# Designing a minibinder against an SCP domain-containing protein

The target is an SCP domain-containing protein from Ideonella sakaiensis.

Target sequence: MPLAGALLLALAACGSPRAPAVASPGPVPVPGVCPALPAGAQAVVDELNLARAQPQAYAQLVAQHYASLGRDRVFTRGELRVQMTEGRPAVDEAIAYLKRAAPQPPLVADACLSDAAQAHALDLGRGTAVGHVGSDRSQPSERASRRLGRPTACGENLSQGPETARDHVIALIVDDGVASRAHRTNVFGADYRRVGVGLATHPVFRTVNVNLLCRDAML

Starting binder sequence: MFTLTFFVLSDNELKVKQGNLTVILDVKSPLEFVEKVIKALGLEYKIEIGKSEEGYLEIKVTFNGKRKQ

Co-folded model of the target and the binder:
Amino acid sequence: MPLAGALLLALAACGSPRAPAVASPGPVPVPGVCPALPAGAQAVVDELNLARAQPQAYAQLVAQHYASLGRDRVFTRGELRVQMTEGRPAVDEAIAYLKRAAPQPPLVADACLSDAAQAHALDLGRGTAVGHVGSDRSQPSERASRRLGRPTACGENLSQGPETARDHVIALIVDDGVASRAHRTNVFGADYRRVGVGLATHPVFRTVNVNLLCRDAML
Amino acid sequence: MFTLTFFVLSDNELKVKQGNLTVILDVKSPLEFVEKVIKALGLEYKIEIGKSEEGYLEIKVTFNGKRKQ
């Protein structure tokens, strides 16, 4: 849509960028007034809940996913070849973790958290945000709280490259190259009850998955 | 601000790195793919061209997050 898009951008440019639009708090969200979950989001929630409910069984899925991983730290995932940072040691350590992990309560999919996660996923795919800080300088718990209309503590997981919900969740659990295993810690967080999922495309890594895992509000 | 680093491994093979994420892509033309990525993002950017430690053509593209006018 090249010509129509260019004309719309020109009309939008009549509104100059202003510090109040960037610095002002966004409109207060109306609780329960959010779009339906993004396509594919429920599959990611279901996969997170599979891992949380049956971590010992999930270890087998992890082992299968990395079956082609060689000593060069490269494995094939769909049409991509992924070069891991740690490789086999990270996979083996994740499998050992899963074999000892306690089951966790299921996460409930939340449309408003997913709307917040979707906006960030789009920013990541466009390059207007990198990592956890939004294009508006927001942090993950701030984005979640804003969309829910109440204070909410959240962890955020980001993954790029996998093409299926399973492959995203496996990558987050193995957490290759992240010594703290912070993404895995979030997946198995005992205090999380709700989750939002955003999914977008990326011109290099093909996919973006954003998971906001949130506690129930105490206030 | 973020950097995509492209390593041209062969006429049809490209390694791409962002932070700790590294993928190897089979592409018809590595340089055309780099141009396609830059165009798709549509952000202001700076390019640095050099050689990797292994001797591959290395293209670092740093994006500042601002949309190209």
């Amino acid at each position: 849509m090249p010509l129509a898009g260019a004309l719309l951008l020109a009309l939008a440019a009549c509104g100059s960028p202003r510090a109040p639009a960037v610095a002002s708090p966004g409109p207060v969200p109306v609780p329960g007034v959010c779009p339906a979950l993004p396509a594919g989001a429920q599959a990611v929630v279901d996969e997170l809940n599979l891992a949380r409910a049956q971590p010992q069984a999930y270890a087998q899925l992890v082992a299968q996913h990395y079956a082609s991983l060689g000593r060069d730290r490269v494995f094939t995932r769909g049409e991509l070849r992924v070069q891991m940072t740690e490789g086999r040691p990270a996979v083996d350590e994740a499998i050992a973790y899963l074999k000892r992990a306690a089951p966790q309560p299921p996460l409930v999919a939340d449309a408003c958290l997913s709307d917040a996660a979707q906006a960030h996923a789009l920013d990541l795919g466009r390059g207007t945000a990198v990592g956890h800080v939004g294009s508006d300088r927001s942090q993950p718990s701030e984005r979640a709280s804003r969309r829910l209309g109440r204070p909410t503590a959240c962890g955020e997981n980001l993954s790029q490259g996998p093409e299926t919900a399973r492959d995203h969740v496996i990558a987050l659990i193995v957490d290759d190259g992240v010594a703290s295993r912070a993404h895995r810690t979030n997946v198995f967080g005992a205090d999380y009850r709700r989750v939002g999922v955003g999914l977008a495309t990326h011109p290099v890594f093909r996919t973006v998955n954003v998971n906001l895992l949130c506690r129930d509000a105490m206030l | 601000m973020f950097t995509l680093t492209f390593f041209v491994l062969s006429d049809n093979e490209l390694k791409v790195k962002q932070g700790n994420l590294t993928v190897i892509l089979d592409v018809k033309s590595p340089l055309e793919f780099v141009e396609k990525v830059i165009k798709a993002l549509g952000l202001e950017y700076k390019i640095e061209i050099g050689k990797s430690e292994e001797g591959y053509l290395e293209i670092k593209v740093t994006f500042n997050g601002k949309r190209k006018q």

All structures and changes in binding described here come from computation, not from measurement.

## Round 1: Q18M and V23I

What happens when Q18M and V23I make the binder's second and third strands more hydrophobic? Predicted affinity rises, and the pair becomes part of the best design so far. Met18 rests on the target's Phe205, as the glutamine did, while Ile23 keeps valine's contact with that ring and also reaches the target's Val204. Fuller nonpolar cover of this patch probably helps, though neither mutation is tested alone.

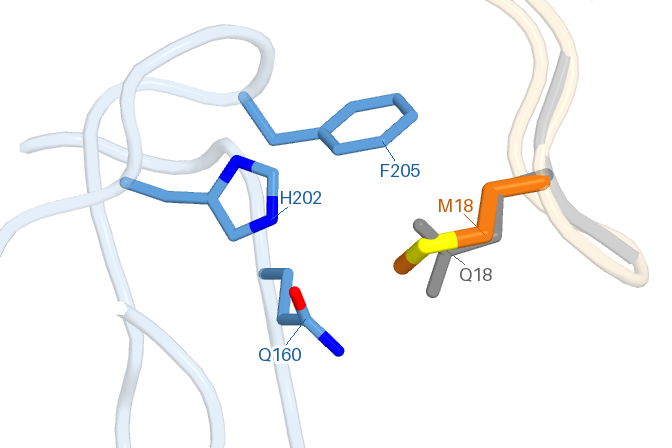
Q18M is shown near the target's Gln160, His202 and Phe205, with the old side chain gray, the new one orange and target residues blue. Dashes in these pictures mark polar contacts in a single prediction; the text follows the consensus of the predictions, so the two can differ.

## Round 2: V37F

How does an aromatic ring fare in the binder's helix, with V37F? Predicted affinity falls sharply, and Val37 stays. The valine sits against the target's Val204, but with phenylalanine the complex cannot be modelled reliably. The ring may be too bulky for the space, although there are no dependable contacts to confirm this.

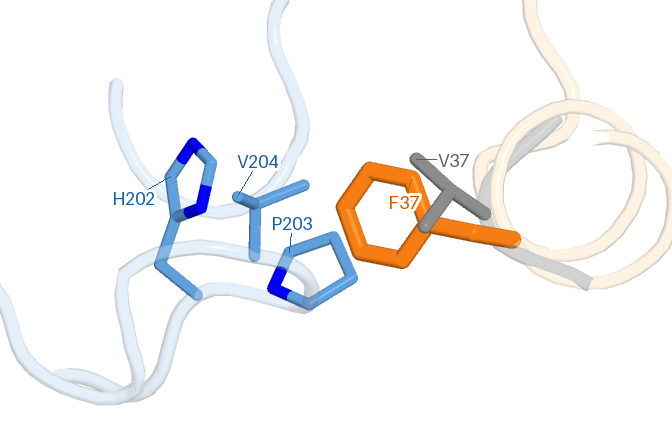
V37F is overlaid on the earlier design's pose, beside the target's His202, Pro203 and Val204.

## Round 3: N20W and I24L

Suppose N20W enlarges a binder loop residue while I24L shifts a branch in the third strand: what follows? A large fall in predicted affinity rules out the pair. Asn20 only grazes the target, whereas Trp20 lies against its Val178 and His183. Leu24 keeps isoleucine's packing and backbone hydrogen bond with the target's Arg81 and adds contact with its Val74. These added contacts do not explain the loss.

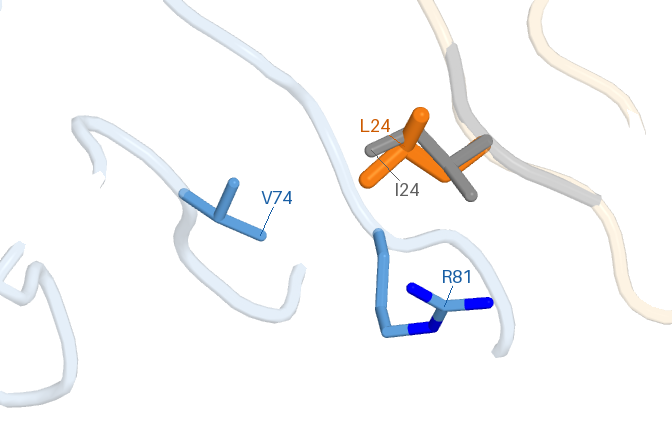
I24L appears with the target's Val74 and Arg81, the old binder overlaid on the new pose.

## Round 4: F2W and D26F

What do F2W and D26F, in the binder's first and third strands, do together? Predicted affinity falls, so neither is kept. Trp2 covers the target's Gly127 and Val130, as phenylalanine did, and adds a hydrogen bond to the Gly127 backbone. Phe26 touches the target's Arg81 but cannot form aspartate's salt bridge, and the binder's Leu41 loses contact with the target's Arg126. These losses may outweigh the new bond.

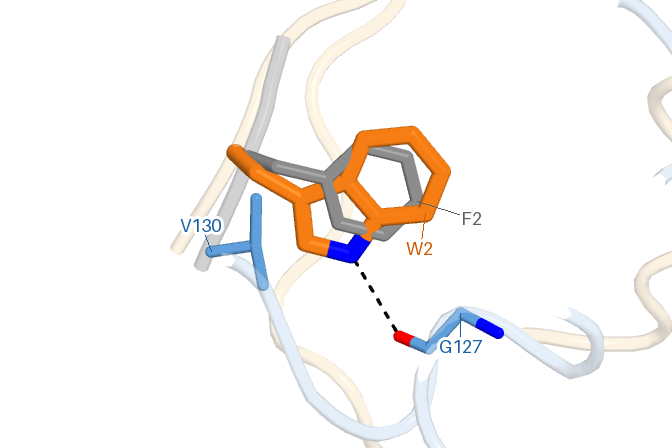
F2W is shown beside the target's Gly127 and Val130.

## Round 5: F33L

Does it matter if F33L removes a ring from the binder's helix? Predicted affinity drops, and Phe33 remains. The phenylalanine just brushes the target's Pro203, and leucine makes no lasting contact. The binder's Leu41 again comes away from the target's Arg126, which suggests that the ring helps position the helix.

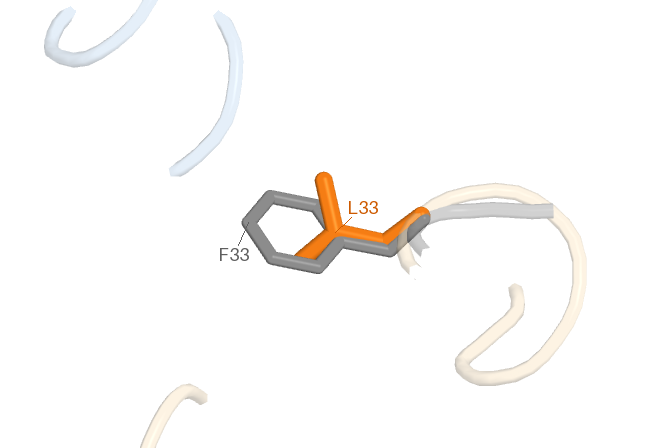
F33L is shown with the old binder overlaid on the new pose and no target residue close enough to draw.

## Round 6: F2I and L43V

What comes of two smaller binder side chains, F2I in the first strand and L43V in a loop? The predicted affinity falls, and both are discarded. Ile2 still meets the target's Val130 but loses Gly127, and Val43 touches the target's Thr128 instead of Gly127. The binder's Ala40 gains contact with the target's Pro203. Glycine leaves its backbone open to close packing, so uncovering Gly127 is a plausible cost.

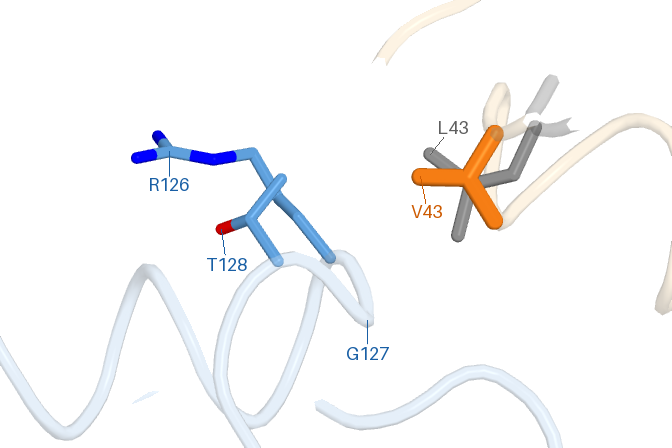
L43V is shown with the target's Arg126, Gly127 and Thr128.

## Round 7: L41F

How does the binder's helix respond to a ring at another position, with L41F? Predicted affinity rises, and Phe41 joins the best design so far. Leucine touches the target's Arg126 and Pro203; phenylalanine keeps both and also covers Gly127. The binder's Leu4 and Ala40 now settle against the target's Val204 and Pro203, respectively. The flat ring seems to suit the exposed glycine backbone and to improve the fit nearby.

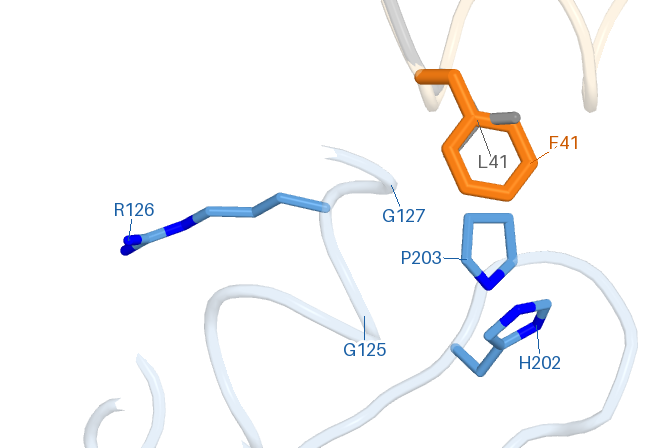
L41F is shown among the target's Gly125, Arg126, Gly127, His202 and Pro203.

## Round 8: I23M

What if I23M puts an unbranched side chain in the binder's third strand? This lowers predicted affinity, so Ile23 stays. Both residues lie against the target's Phe205, and the contacts offer no explanation. Isoleucine's branched shape may support the strand better than flexible methionine does.

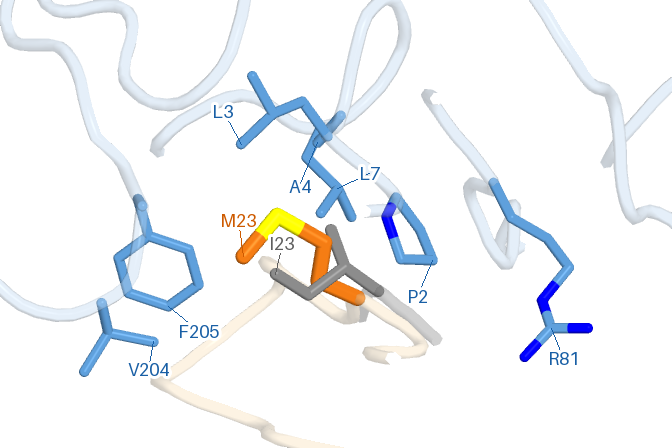
I23M is shown with target residues including Arg81, Val204 and Phe205.

## Round 9: K15N, I24T and L25E

What is the effect of K15N, I24T and L25E across the binder's second and third strands? Predicted affinity falls steeply, and all are dropped. Asn15 loses lysine's faint touch on the target's Gln83, while Thr24 preserves the backbone bond and packing with its Arg81. Glu25 forms a salt bridge with the target's Arg206, which leucine only skims, and the binder's Ile23 gains the target's Val82. Losing hydrophobic side chains from the strand may cost more than these gains return.

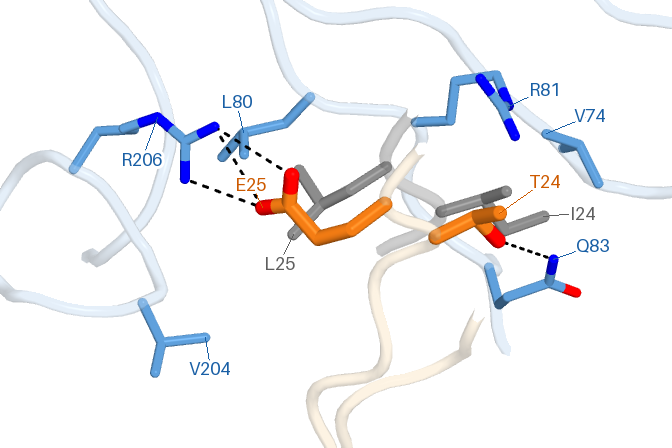
I24T and L25E are shown with target residues including Leu80, Arg81 and Arg206.

## Round 10: K68L

Does removing a charge near the binder's C-terminus, with K68L, make a difference? Predicted affinity is essentially unchanged, and the best design so far keeps Lys68. Neither residue holds a contact with the target, which fits the lack of effect.

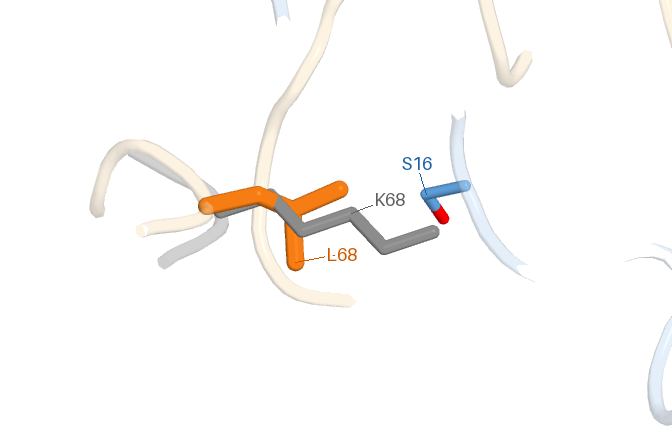
K68L appears with the target's Ser16, the old binder overlaid on the new pose.

## Round 11: L4F, E13Q and L21I

What happens when L4F, E13Q and L21I alter three binder strands at once? The predicted affinity falls a long way, and none is retained. Phe4 adds the target's Phe205 to leucine's contact with Val204, and the binder's Ile23 gains the target's Leu80 and Val82. However, neutral Gln13 loses the salt bridge to the target's Arg81, and Ile21 keeps Phe205 but gives up the target's Gln160. Either loss could contribute.

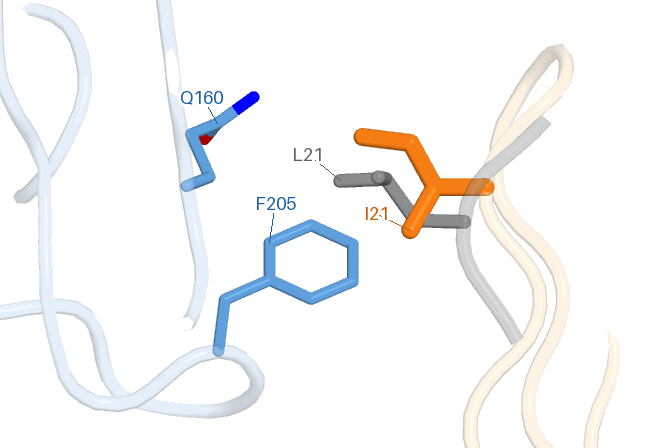
L21I is shown beside the target's Gln160 and Phe205.

## Round 12: E13D, T22D and I24Q

How do E13D, T22D and I24Q play out in the binder's second and third strands? Predicted affinity drops heavily, and the set is rejected. Asp13 still forms the salt bridge to the target's Arg81, while Asp22 and Gln24 retain their packing and backbone bonds with the target's Gln83 and Arg81, respectively. The contacts leave the result unexplained. Threonine and isoleucine favor strand geometry, so replacing them may weaken the strand that pairs with the target.

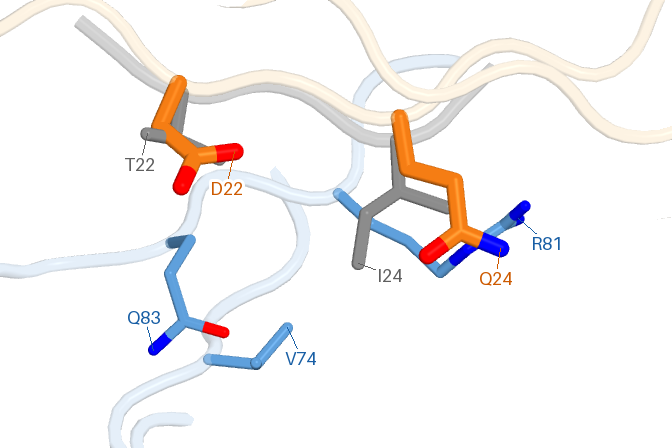
T22D and I24Q are shown with the target's Val74, Arg81 and Gln83.

## Round 13: I49T

What does I49T do by adding a hydroxyl to the binder's fourth strand? Predicted affinity holds about level, and the mutation is set aside. Neither isoleucine nor threonine engages the target consistently here, and their similar branching may let either serve the strand.

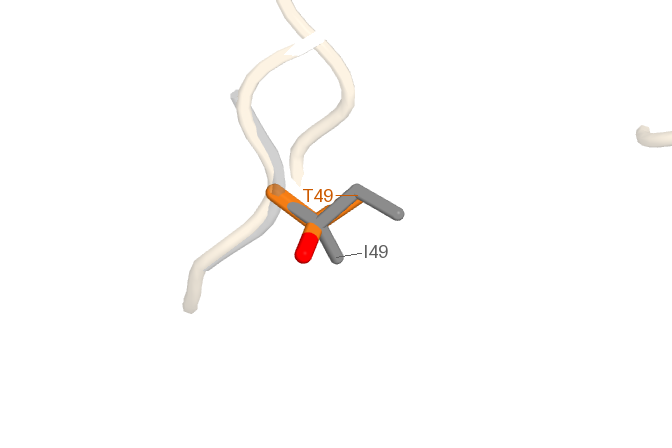
I49T is shown with no target residue near enough to draw.

## Round 14: V37I

What about one extra carbon in the binder's helix, with V37I? There is no clear change in predicted affinity, so Val37 stays. Isoleucine keeps the contact with the target's Val204 and extends to its Pro203. Taken with V37F, this suggests room for modest growth but not for a ring.

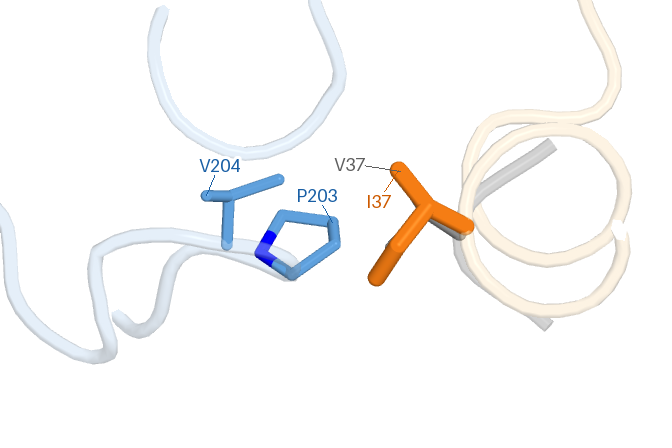
V37I is shown beside the target's Pro203 and Val204.

## Round 15: M18K

How does a positive charge fare in the binder's second strand, with M18K? Predicted affinity falls, and Met18 is retained. Lysine still lies on the target's Phe205 and adds a hydrogen bond to its Gln160, but the binder's Leu4 loses the target's Val204. Placing a charge beside this nonpolar patch may cost more than the bond supplies.

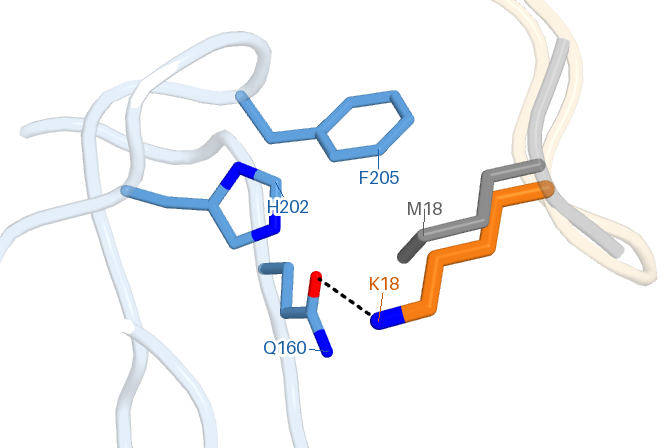
M18K is shown with the target's Gln160, His202 and Phe205.

## Round 16: E13T, F41Y and G65Y

What follows from E13T, F41Y and G65Y, in a binder strand, helix and loop? A steep fall in predicted affinity excludes all three. Tyr41 keeps phenylalanine's contacts and hydrogen-bonds to the target's His202, and Tyr65 leans on the target's Thr128, which glycine hardly reaches. But Thr13 loses the salt bridge to the target's Arg81, and the binder's Leu4 and Ala40 part from the target's Val204 and Pro203. Both the missing charge and the looser packing could be responsible.

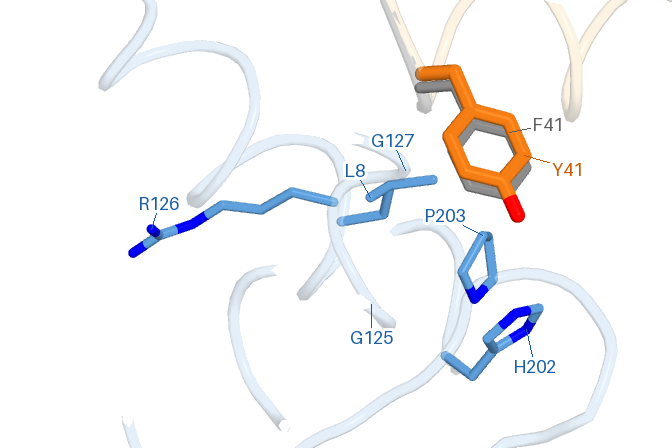
F41Y is shown with target residues including Arg126, Gly127, His202 and Pro203.

## Round 17: E13A, L21F and I24A

What do E13A, L21F and I24A do to the binder's second and third strands? Predicted affinity falls greatly, and the best design so far stands. Ala13 loses the salt bridge to the target's Arg81, and Ala24 loses both packing and backbone bonding there, only grazing the target's Leu7. Phe21 keeps the target's Phe205 but trades Gln160 for Leu11. The weakened hold on Arg81 is a likely cause, though it is not isolated.

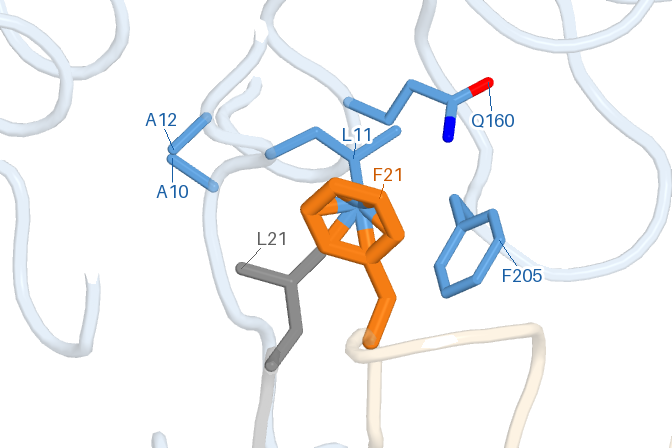
L21F is shown with target residues including Leu11, Gln160 and Phe205.

## Round 18: F33Y, I49T and K68L

What happens when F33Y in the binder's helix is combined with I49T and K68L? Predicted affinity rises, and all three are kept. Tyr33 lightly touches the target's Val204 as well as Pro203, and the binder's Ile23 gains the target's Leu80. Thr49 and Leu68 still make no lasting target contact. Each changed little alone, which hints at a role for the tyrosine, but F33Y is never tested separately and the gain may need the combination.

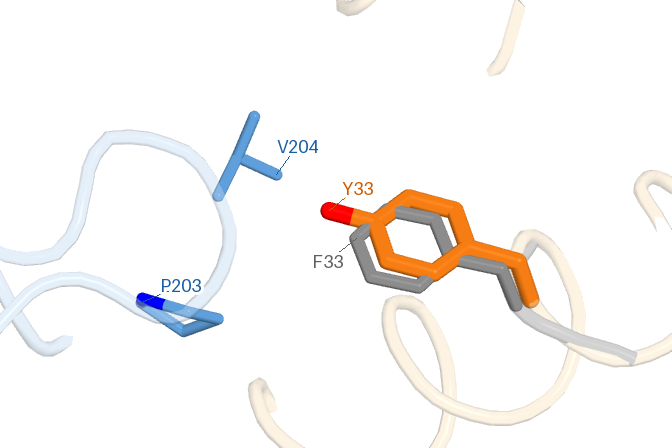
F33Y is shown beside the target's Pro203 and Val204.

## The final design

The best design overall carries Q18M, V23I, F33Y, L41F, I49T and K68L. Its predicted affinity is far above that of the starting binder, and its interface is modelled with confidence.

Final binder sequence: MFTLTFFVLSDNELKVKMGNLTIILDVKSPLEYVEKVIKAFGLEYKIETGKSEEGYLEIKVTFNGKRLQ

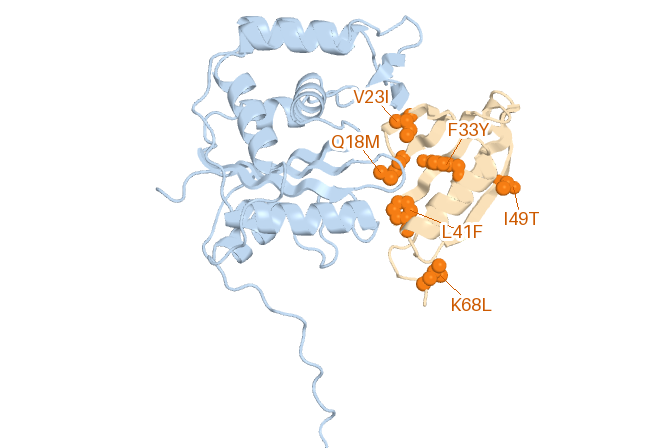
The whole final complex is shown with the target pale blue, the binder pale orange and the side chains that differ from the start as orange spheres.

## What this target wants from a binder

The predictions favor nonpolar cover for the target's Pro203, Val204 and Phe205, supplied by the binder's Leu4, Val16, Met18, Leu21, Ile23, Val37 and Ala40. Shape matters: isoleucine is preferred to methionine at binder position 23, and valine or isoleucine to phenylalanine at 37. They also favor a ring at binder position 33, and Phe41 alongside Phe2 and Leu43 over the target's Gly127.

The favored design pairs a strand with the target, through backbone bonds from the binder's Thr22 and Ile24 to the target's Gln83 and Arg81. The binder's acidic Glu13 and Asp26 form salt bridges with that same arginine. Every variant altering these binder positions has lower predicted affinity, although each carries other mutations too.

The predictions argue against lysine at binder position 18, uncovering the target's Gly127, and giving up charge pairing or nonpolar packing for a new hydrogen bond.